How do you grip a helical surface that is greasy in the middle and polar around the edges? This site on a pentatricopeptide repeat-containing protein from bdelloid rotifers offers leucines and isoleucines, interspersed with serines and bordered by arginines. A binder has to cover the hydrophobic side chains while accommodating their polar neighbors.

The target sequence: MIISANNRLIIQRLIALSSSILNYSTKRNNNFKLPSYTSESTSQLIKIFNNRGEYERAFQLFDMLIKQNNVSIISLLTILDTCIRSNHIERGRQIETFINQSIKWKDDIRLQTSLIKMYMKYQMIDQDKISKLIIRTKKKKQSIYSS

The starting design, a 76-residue minibinder: SEKETQHMIKILANIIQDLVQKVFDDSGNKSPEVIRLFNEFMDLLEQIKTATGEEAVKINKQIEAVSKQFFAALDQ

Here is the predicted structure of the unmutated complex.
């Protein structure tokens, strides 16, 4: 009764997340910023939707985290995996911009490595442009060594 | 903000409704009690999309209760 097939478990987790959001919003003592626990719970749901191929659901959940300034390293790595699996170039560019405009995230090696992997995959979508870049690179490398 | 909370709840309610529909459609148990609870569950999820403040909290508690009843009825 595990992960990818159990809609009942996903429903229960979504209801729990909704309850957490509503209970937190009624306190009135703080800026509206969700606890970090909700970022982990949301990241688990994003992973589930990624495994099911429901990428728009995954992006919707991540957008909630951004709007609440409740993004974590786990949620960022998870949504970059969504970008890679879905080949969603526009979303990938949006996530890159968020990471590179953030003092907290821009120098994180794990995120920069994931961004490189994402763009390497995106470049292979445009076969003509990628082929020309590979050929140009090989010619440049051969010219350096043959002299 | 209350507007941001309402937006997040609307997103979650839409996802929950889609999944509850799939659970109901796939169920071999279509008893009158399951049908009644399914309809109540979906109606409460629709209501919470436009609810705010204490109204939203009240409806959410009803959603928690009806979800437990719905799953219990499915297991009969």
């Amino acid at each position: 009764m595990i992960i990818s097939a159990n809609n009942r478990l996903i429903i229960q987790r979504l209801i729990a997340l909704s309850s957490s959001i509503l209970n937190y919003s009624t306190k009135r003592n703080n800026n509206f910023k969700l606890p970090s626990y909700t970022s982990e719970s949301t990241s688990q749901l994003i992973k589930i939707f990624n495994n099911r191929g429901e990428y728009e659901r995954a992006f919707q959940l991540f957008d909630m985290l951004i709007k609440q300034n409740n993004v974590s390293i786990i949620s960022l790595l998870t949504i970059l995996d969504t970008c890679i699996r879905s080949n969603h170039i526009e979303r990938g560019r949006q996530i890159e911009t968020f990471i590179n405009q953030s003092i907290k995230w821009k120098d994180d090696i794990r995120l920069q490595t994931s961004l490189i992997k994402m763009y390497m995959k995106y470049q292979m979508i445009d076969q003509d442009k990628i082929s020309k870049l590979i050929i140009r690179t090989k010619k440049k490398k051969q010219s350096i060594y043959s002299s | 903000s209350e507007k941001e909370t309402q937006h997040m709840i609307k997103i979650l309610a839409n996802i929950i409704q889609d999944l509850v529909q799939k659970v109901f459609d796939d169920s071999g148990n279509k008893s009158p009690e399951v049908i009644r609870l399914f309809n109540e569950f979906m109606d409460l999820l629709e209501q919470i999309k436009t609810a705010t403040g204490e109204e939203a909290v009240k409806i959410n508690k009803q959603i928690e209760a009806v979800s437990k009843q719905f799953f219990a009825a499915l297991d009969q």

The structures and outcomes here are all computational predictions, judged at the interface, and none is a measurement.

The binder's first helix runs along the site, with the third helix alongside it and a small contribution from the second. Mutations always refer to the binder, and each variant is built on, and compared with, the best design so far.

Q: Should M8→K with L19→T be considered a gain-of-binding variant?

A: No, predicted binding is about the same. Binder M8, on the first helix, rests against target I21, F32, M64 and Q68, while lysine keeps only I21 and M64. Threonine at 19 retains the leucine's contacts with target I10 and I11 and adds N7. Both positions seem to tolerate some polarity, but the starting design stays in place.

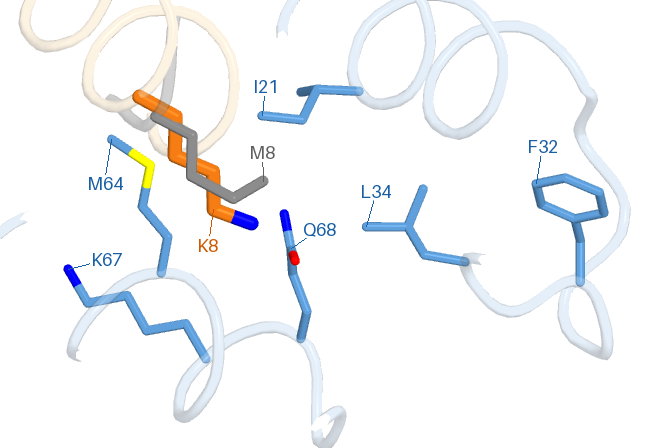
M8→K near target I21, F32 and M64, with the old side chain in gray, the new one in orange and target residues in blue. In every panel, a dashed line is a polar contact in that particular model; a bond that most other predictions lack is treated as absent in the text.

Q: Is binding gained or reduced with I16→W and S67→L?

A: Sharply reduced, in the prediction. Binder I16 sits on target L14 and I15, and tryptophan spreads onto I11 and S18 as well. On the third helix, S67 only grazes target I15, whereas leucine presses against I11 and I15. Two larger side chains now share one patch and may crowd it.

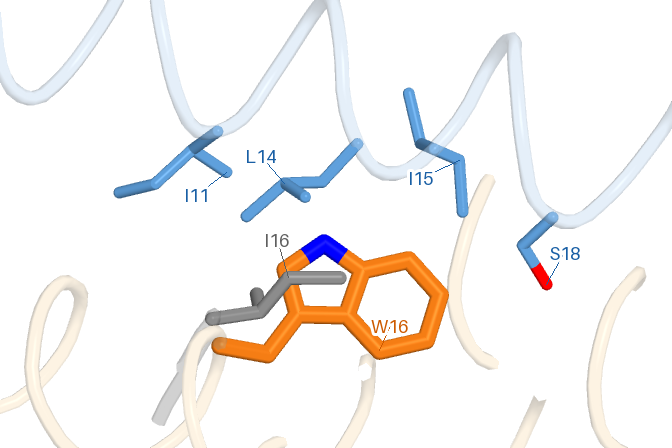
I16→W with target I11, L14, I15 and S18.

Q: Should I9→A with I15→V go into the affinity-maturation round?

A: No, the pair is predicted to undermine binding. Binder I9 covers target S18, I21 and L22, but alanine hardly reaches even L22. Valine at 15 keeps target L14 and R57 and adds F49. The lost hydrophobic cover at 9 is the likelier cost, though neither mutation appears alone.

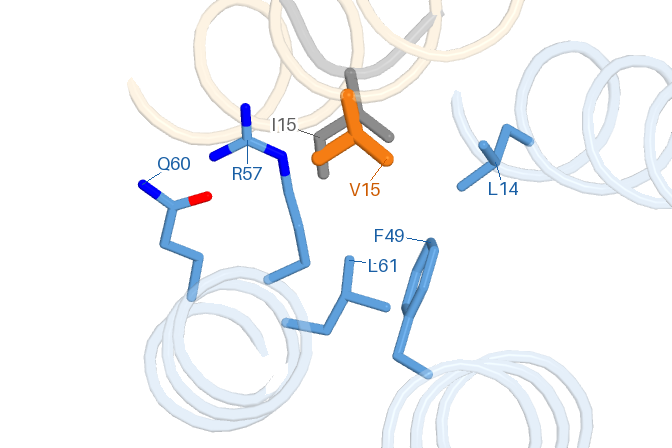
I15→V with target L14, F49 and R57.

Q: Does I16→L with F71→E make a gain-of-binding variant?

A: No, modelled binding falls steeply, and the binder adopts a different pose. Its F71, on the third helix, originally lies against target R8 and I11. The glutamate ends up by target I21, hydrogen bonding to S20, and position 16 moves from target L14 and I15 to L17 and S18. Swapping a ring for a charge may remove an anchor.

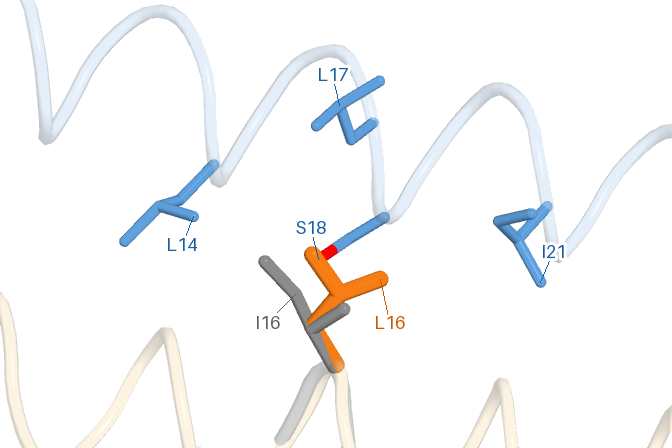
I16→L with target L14, L17, S18 and I21, the old binder laid onto the new pose.

Q: Is binding gained or reduced with I15→F and V23→Y?

A: Predicted binding is greatly reduced. Before the change, binder I15 meets target L14 and R57, and V23, farther along the first helix, meets target N7. The variant cannot be placed reliably, so there are no new contacts to read. One or both rings may be too bulky.

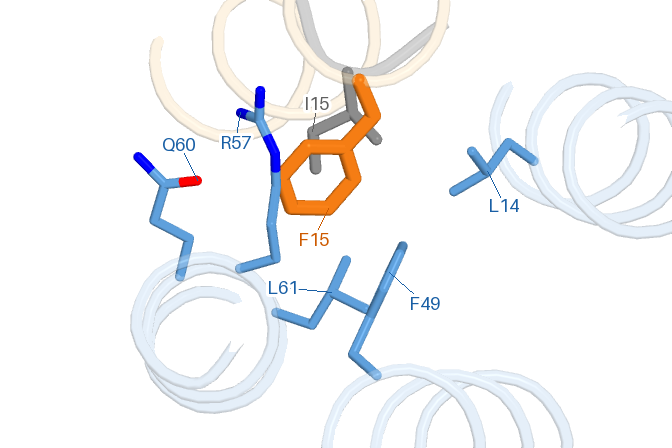
I15→F with target L14, F49 and R57, the variant laid onto the earlier design's pose.

Q: Do I16→M and F71→Y belong in the affinity-maturation round?

A: They are optional, since computed binding hardly moves. Methionine covers target L14 and I15 just as isoleucine does, and tyrosine stays against target R8 while losing I11. A flexible chain at 16 and a ring at 71 appear to be adequate substitutes, but neither is carried forward.

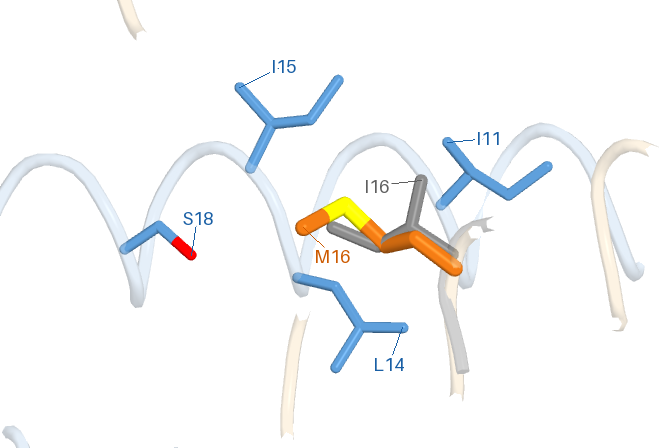
I16→M with target I11, L14, I15 and S18.

Q: Should E4→I with I15→M count as a gain-of-binding variant?

A: Yes, it is predicted to gain binding. Near the start of the first helix, binder E4 only brushes target F32, K67 and Q68, while isoleucine settles against F32. Methionine at 15 keeps target L14 and R57 and extends to Q60 and L61, plausibly because a long, unbranched chain can thread between them. Binder T5 also gains a hydrogen bond to target S25. The mutations share the credit, and this becomes the best design so far.

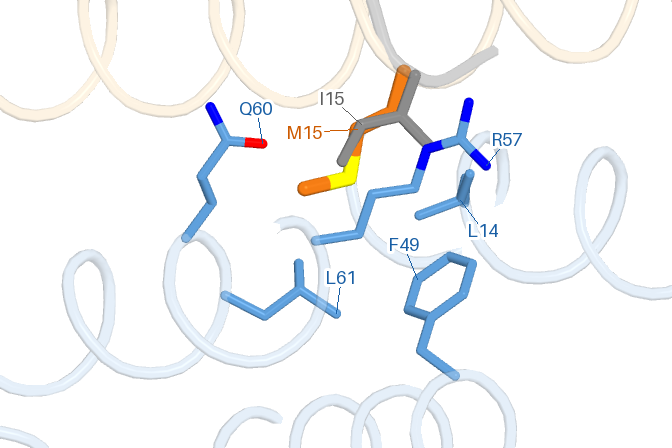
I15→M with target L14, R57, Q60 and L61.

Q: Is binding gained or reduced with L12→M and N60→K?

A: Reduced, according to the model. Binder L12 nestles among target L17, S18 and M64, and methionine adds I21. On the third helix, lysine at 60 remains against target S19 and L22 but loses the asparagine's hydrogen bond to S19. A charge beside that leucine could be costly, or position 12 may prefer leucine's shape.

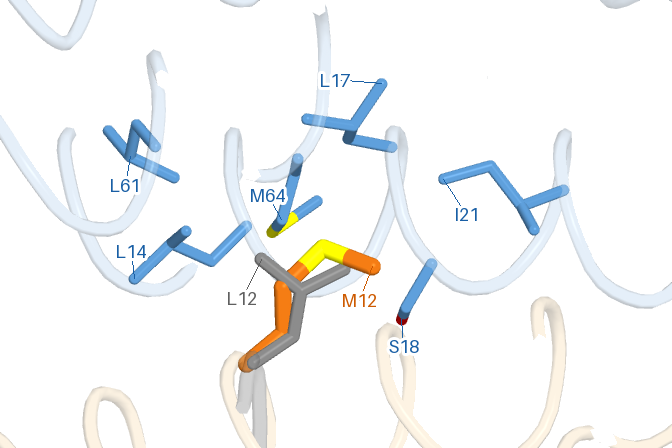
L12→M with target L17, S18, I21 and M64.

Q: Should M8→Q with K22→E go into the affinity-maturation round?

A: No, it seems to undermine binding severely, and no dependable pose is predicted. In the best design so far, binder M8 touches target I21, F32, L34, M64 and Q68, and binder K22 sits near the like charge of target R57. A glutamate there looks attractive on paper, but without a reliable structure the contacts cannot explain the loss.

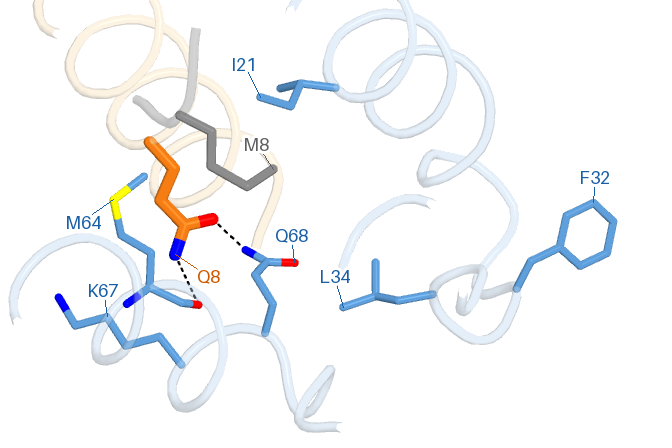
M8→Q with target I21, F32, L34, M64 and Q68.

Q: Is I16→V with S67→A a gain-of-binding variant?

A: No, the predicted effect is neutral. Valine holds on to target L14 but loses I15, and alanine skims target I15 much as serine does. Small side chains seem acceptable at both positions, and the best design so far is unchanged.

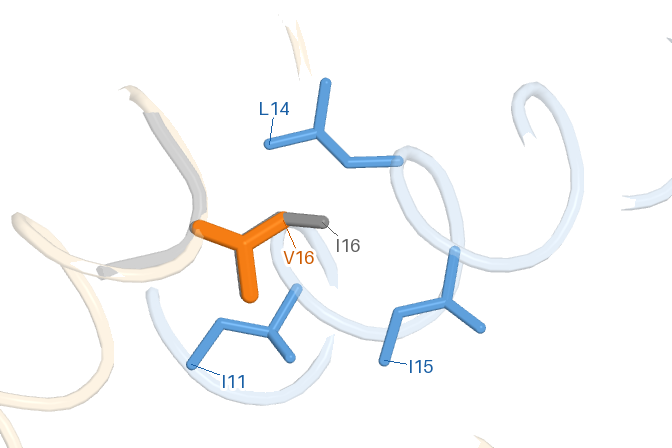
I16→V with target I11, L14 and I15.

Q: Is binding gained or reduced with I16→F and E54→D?

A: Heavily reduced, as computed. Phenylalanine adds target I11 to the existing L14 and I15 contacts, but binder M15 loses target L14 and binder V20 loses target I11. Position 54, on the third helix, has no lasting target contact with either acid. That points toward the ring at 16, which, like tryptophan, may be too big for the space.

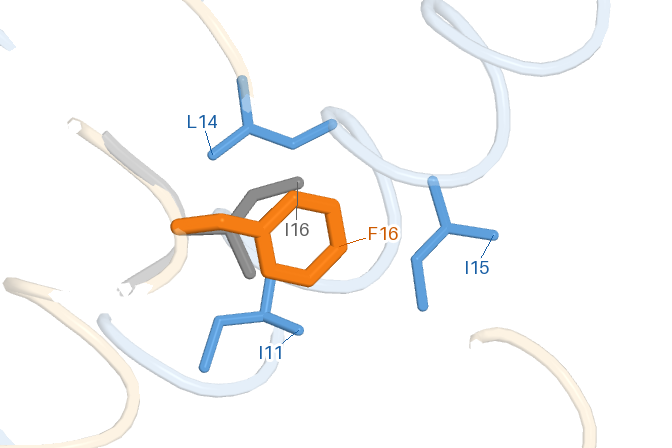
I16→F with target I11, L14 and I15.

Q: Should I16→L with F71→W enter the affinity-maturation round?

A: It is optional, as predicted binding is essentially unaffected. Leucine touches target I11, L14 and I15, and tryptophan preserves the contacts with target R8 and I11. Leucine is therefore tolerable at 16, which suggests that F71→E drove the earlier change of pose. This pair is not carried forward.

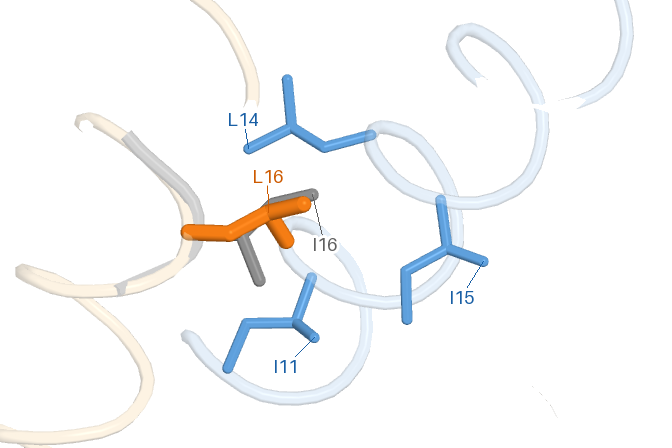
I16→L with target I11, L14 and I15.

Q: Should I11→V with L12→Q be considered a gain-of-binding variant?

A: No, it is predicted to lose a great deal of binding. Valine at binder position 11 still meets target M64. Glutamine at 12 stays against target L17 and M64 and hydrogen bonds to S18, but binder I4 and M8 both lose target F32, and binder T5 loses its bond to target S25. One hydrogen bond probably cannot repay burying an amide between hydrophobic neighbors.

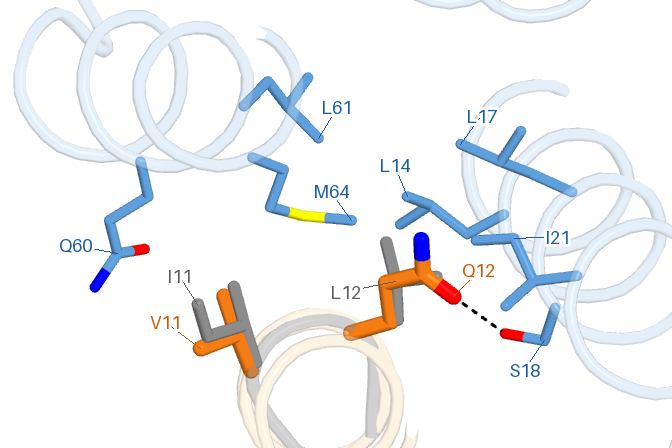
L12→Q and I11→V with target L17, S18, Q60 and M64.

Q: Is binding gained or reduced with M8→Q and N60→M?

A: Gained, in the prediction. Glutamine at 8 gives up target I21, F32 and L34 but keeps M64 and hydrogen bonds to Q68. Methionine at 60 sacrifices the hydrogen bond to target S19 and lies across S18, S19 and L22, while binder A56 also meets L22.

Lysine at 60 loses that same bond, so the difference may be methionine's uncharged, greasy chain, though the partner mutations differ too. The earlier loss with M8→Q now seems tied to K22→E or to that pairing. Both mutations carry forward into a new best design so far.

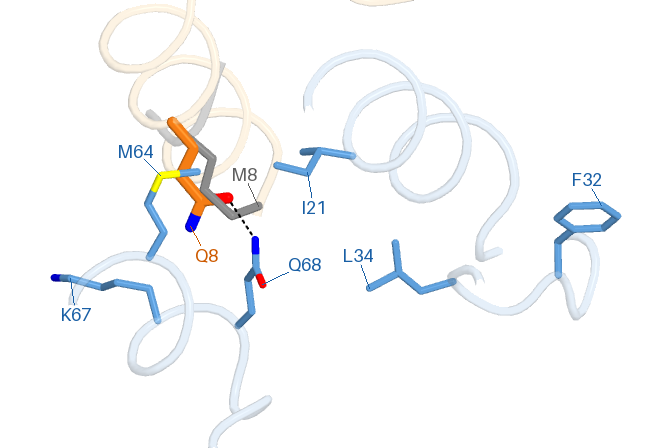
M8→Q with target I21, F32, M64 and Q68.

Q: Should D18→T with F71→L go into the affinity-maturation round?

A: No, modelled binding is far weaker and the pose changes. Binder D18 loses its salt bridge to target R57, and the threonine lands by target P35, Y37 and T38. Position 71 leaves target R8 and I11 for Y24. The salt bridge, the ring or both probably help hold the binder in register.

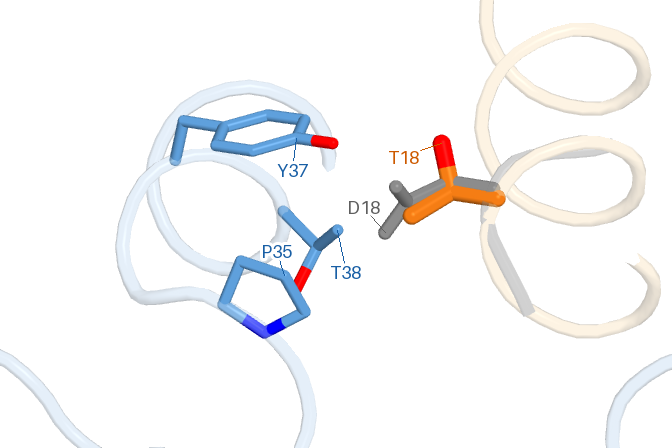
D18→T with target P35, Y37 and T38, the old binder laid onto the new pose.

Q: Does E2→Y with V20→I qualify as a gain-of-binding variant?

A: No, expected binding stays about level. Binder position 2 makes no consistent target contact before or after, and isoleucine at 20 meets target I11 just as valine does. Neither mutation reaches new surface, and neither is kept.

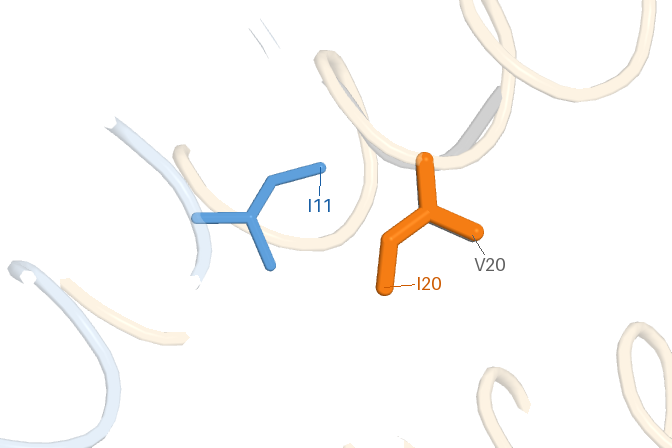
V20→I with target I11.

The best design overall carries E4→I, M8→Q, I15→M and N60→M. Its modelled interface is confident, and its predicted binding is far better than the starting design's.

Its sequence: SEKITQHQIKILANMIQDLVQKVFDDSGNKSPEVIRLFNEFMDLLEQIKTATGEEAVKIMKQIEAVSKQFFAALDQ

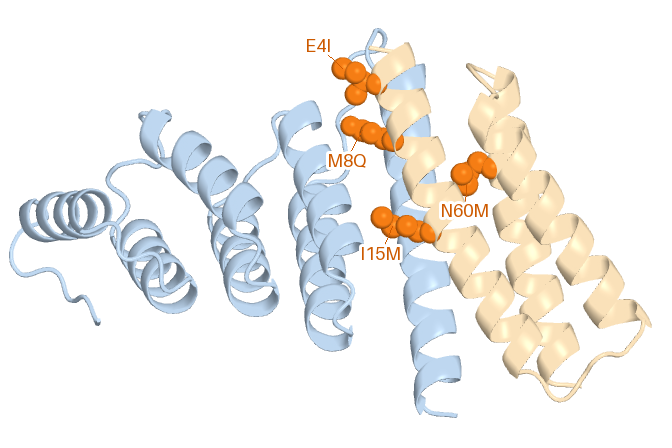
The whole final complex, with the target in pale blue, the binder in pale orange and side chains that differ from the start as orange spheres.

So what does this target want? Because the mutations come in pairs, these preferences are inferences. The predictions favor an aliphatic stripe on the binder's first helix: isoleucine at 9 over target I21 and L22, leucine at 12 against target L17 and M64, methionine at 15 reaching target Q60 and L61, and a non-aromatic hydrophobe at 16 on target L14. Position 8 can be polar, with glutamine bonding to target Q68. Isoleucine at 4 comes with a predicted gain, although its contact with target F32 is absent from the final model.

On the third helix, the predictions favor methionine at 60 over target L22, a small residue at 67 and an aromatic ring at 71 against target R8. They also retain binder D18 and D75 as salt-bridge partners for target R57 and R8, though D75 is never varied. They argue against rings at 15 or 16, alanine at 9, glutamine at 12, lysine at 60 and glutamate at 22. Extra contacts alone do not earn better predicted binding here, and a side chain also has to suit the size and polarity of its place.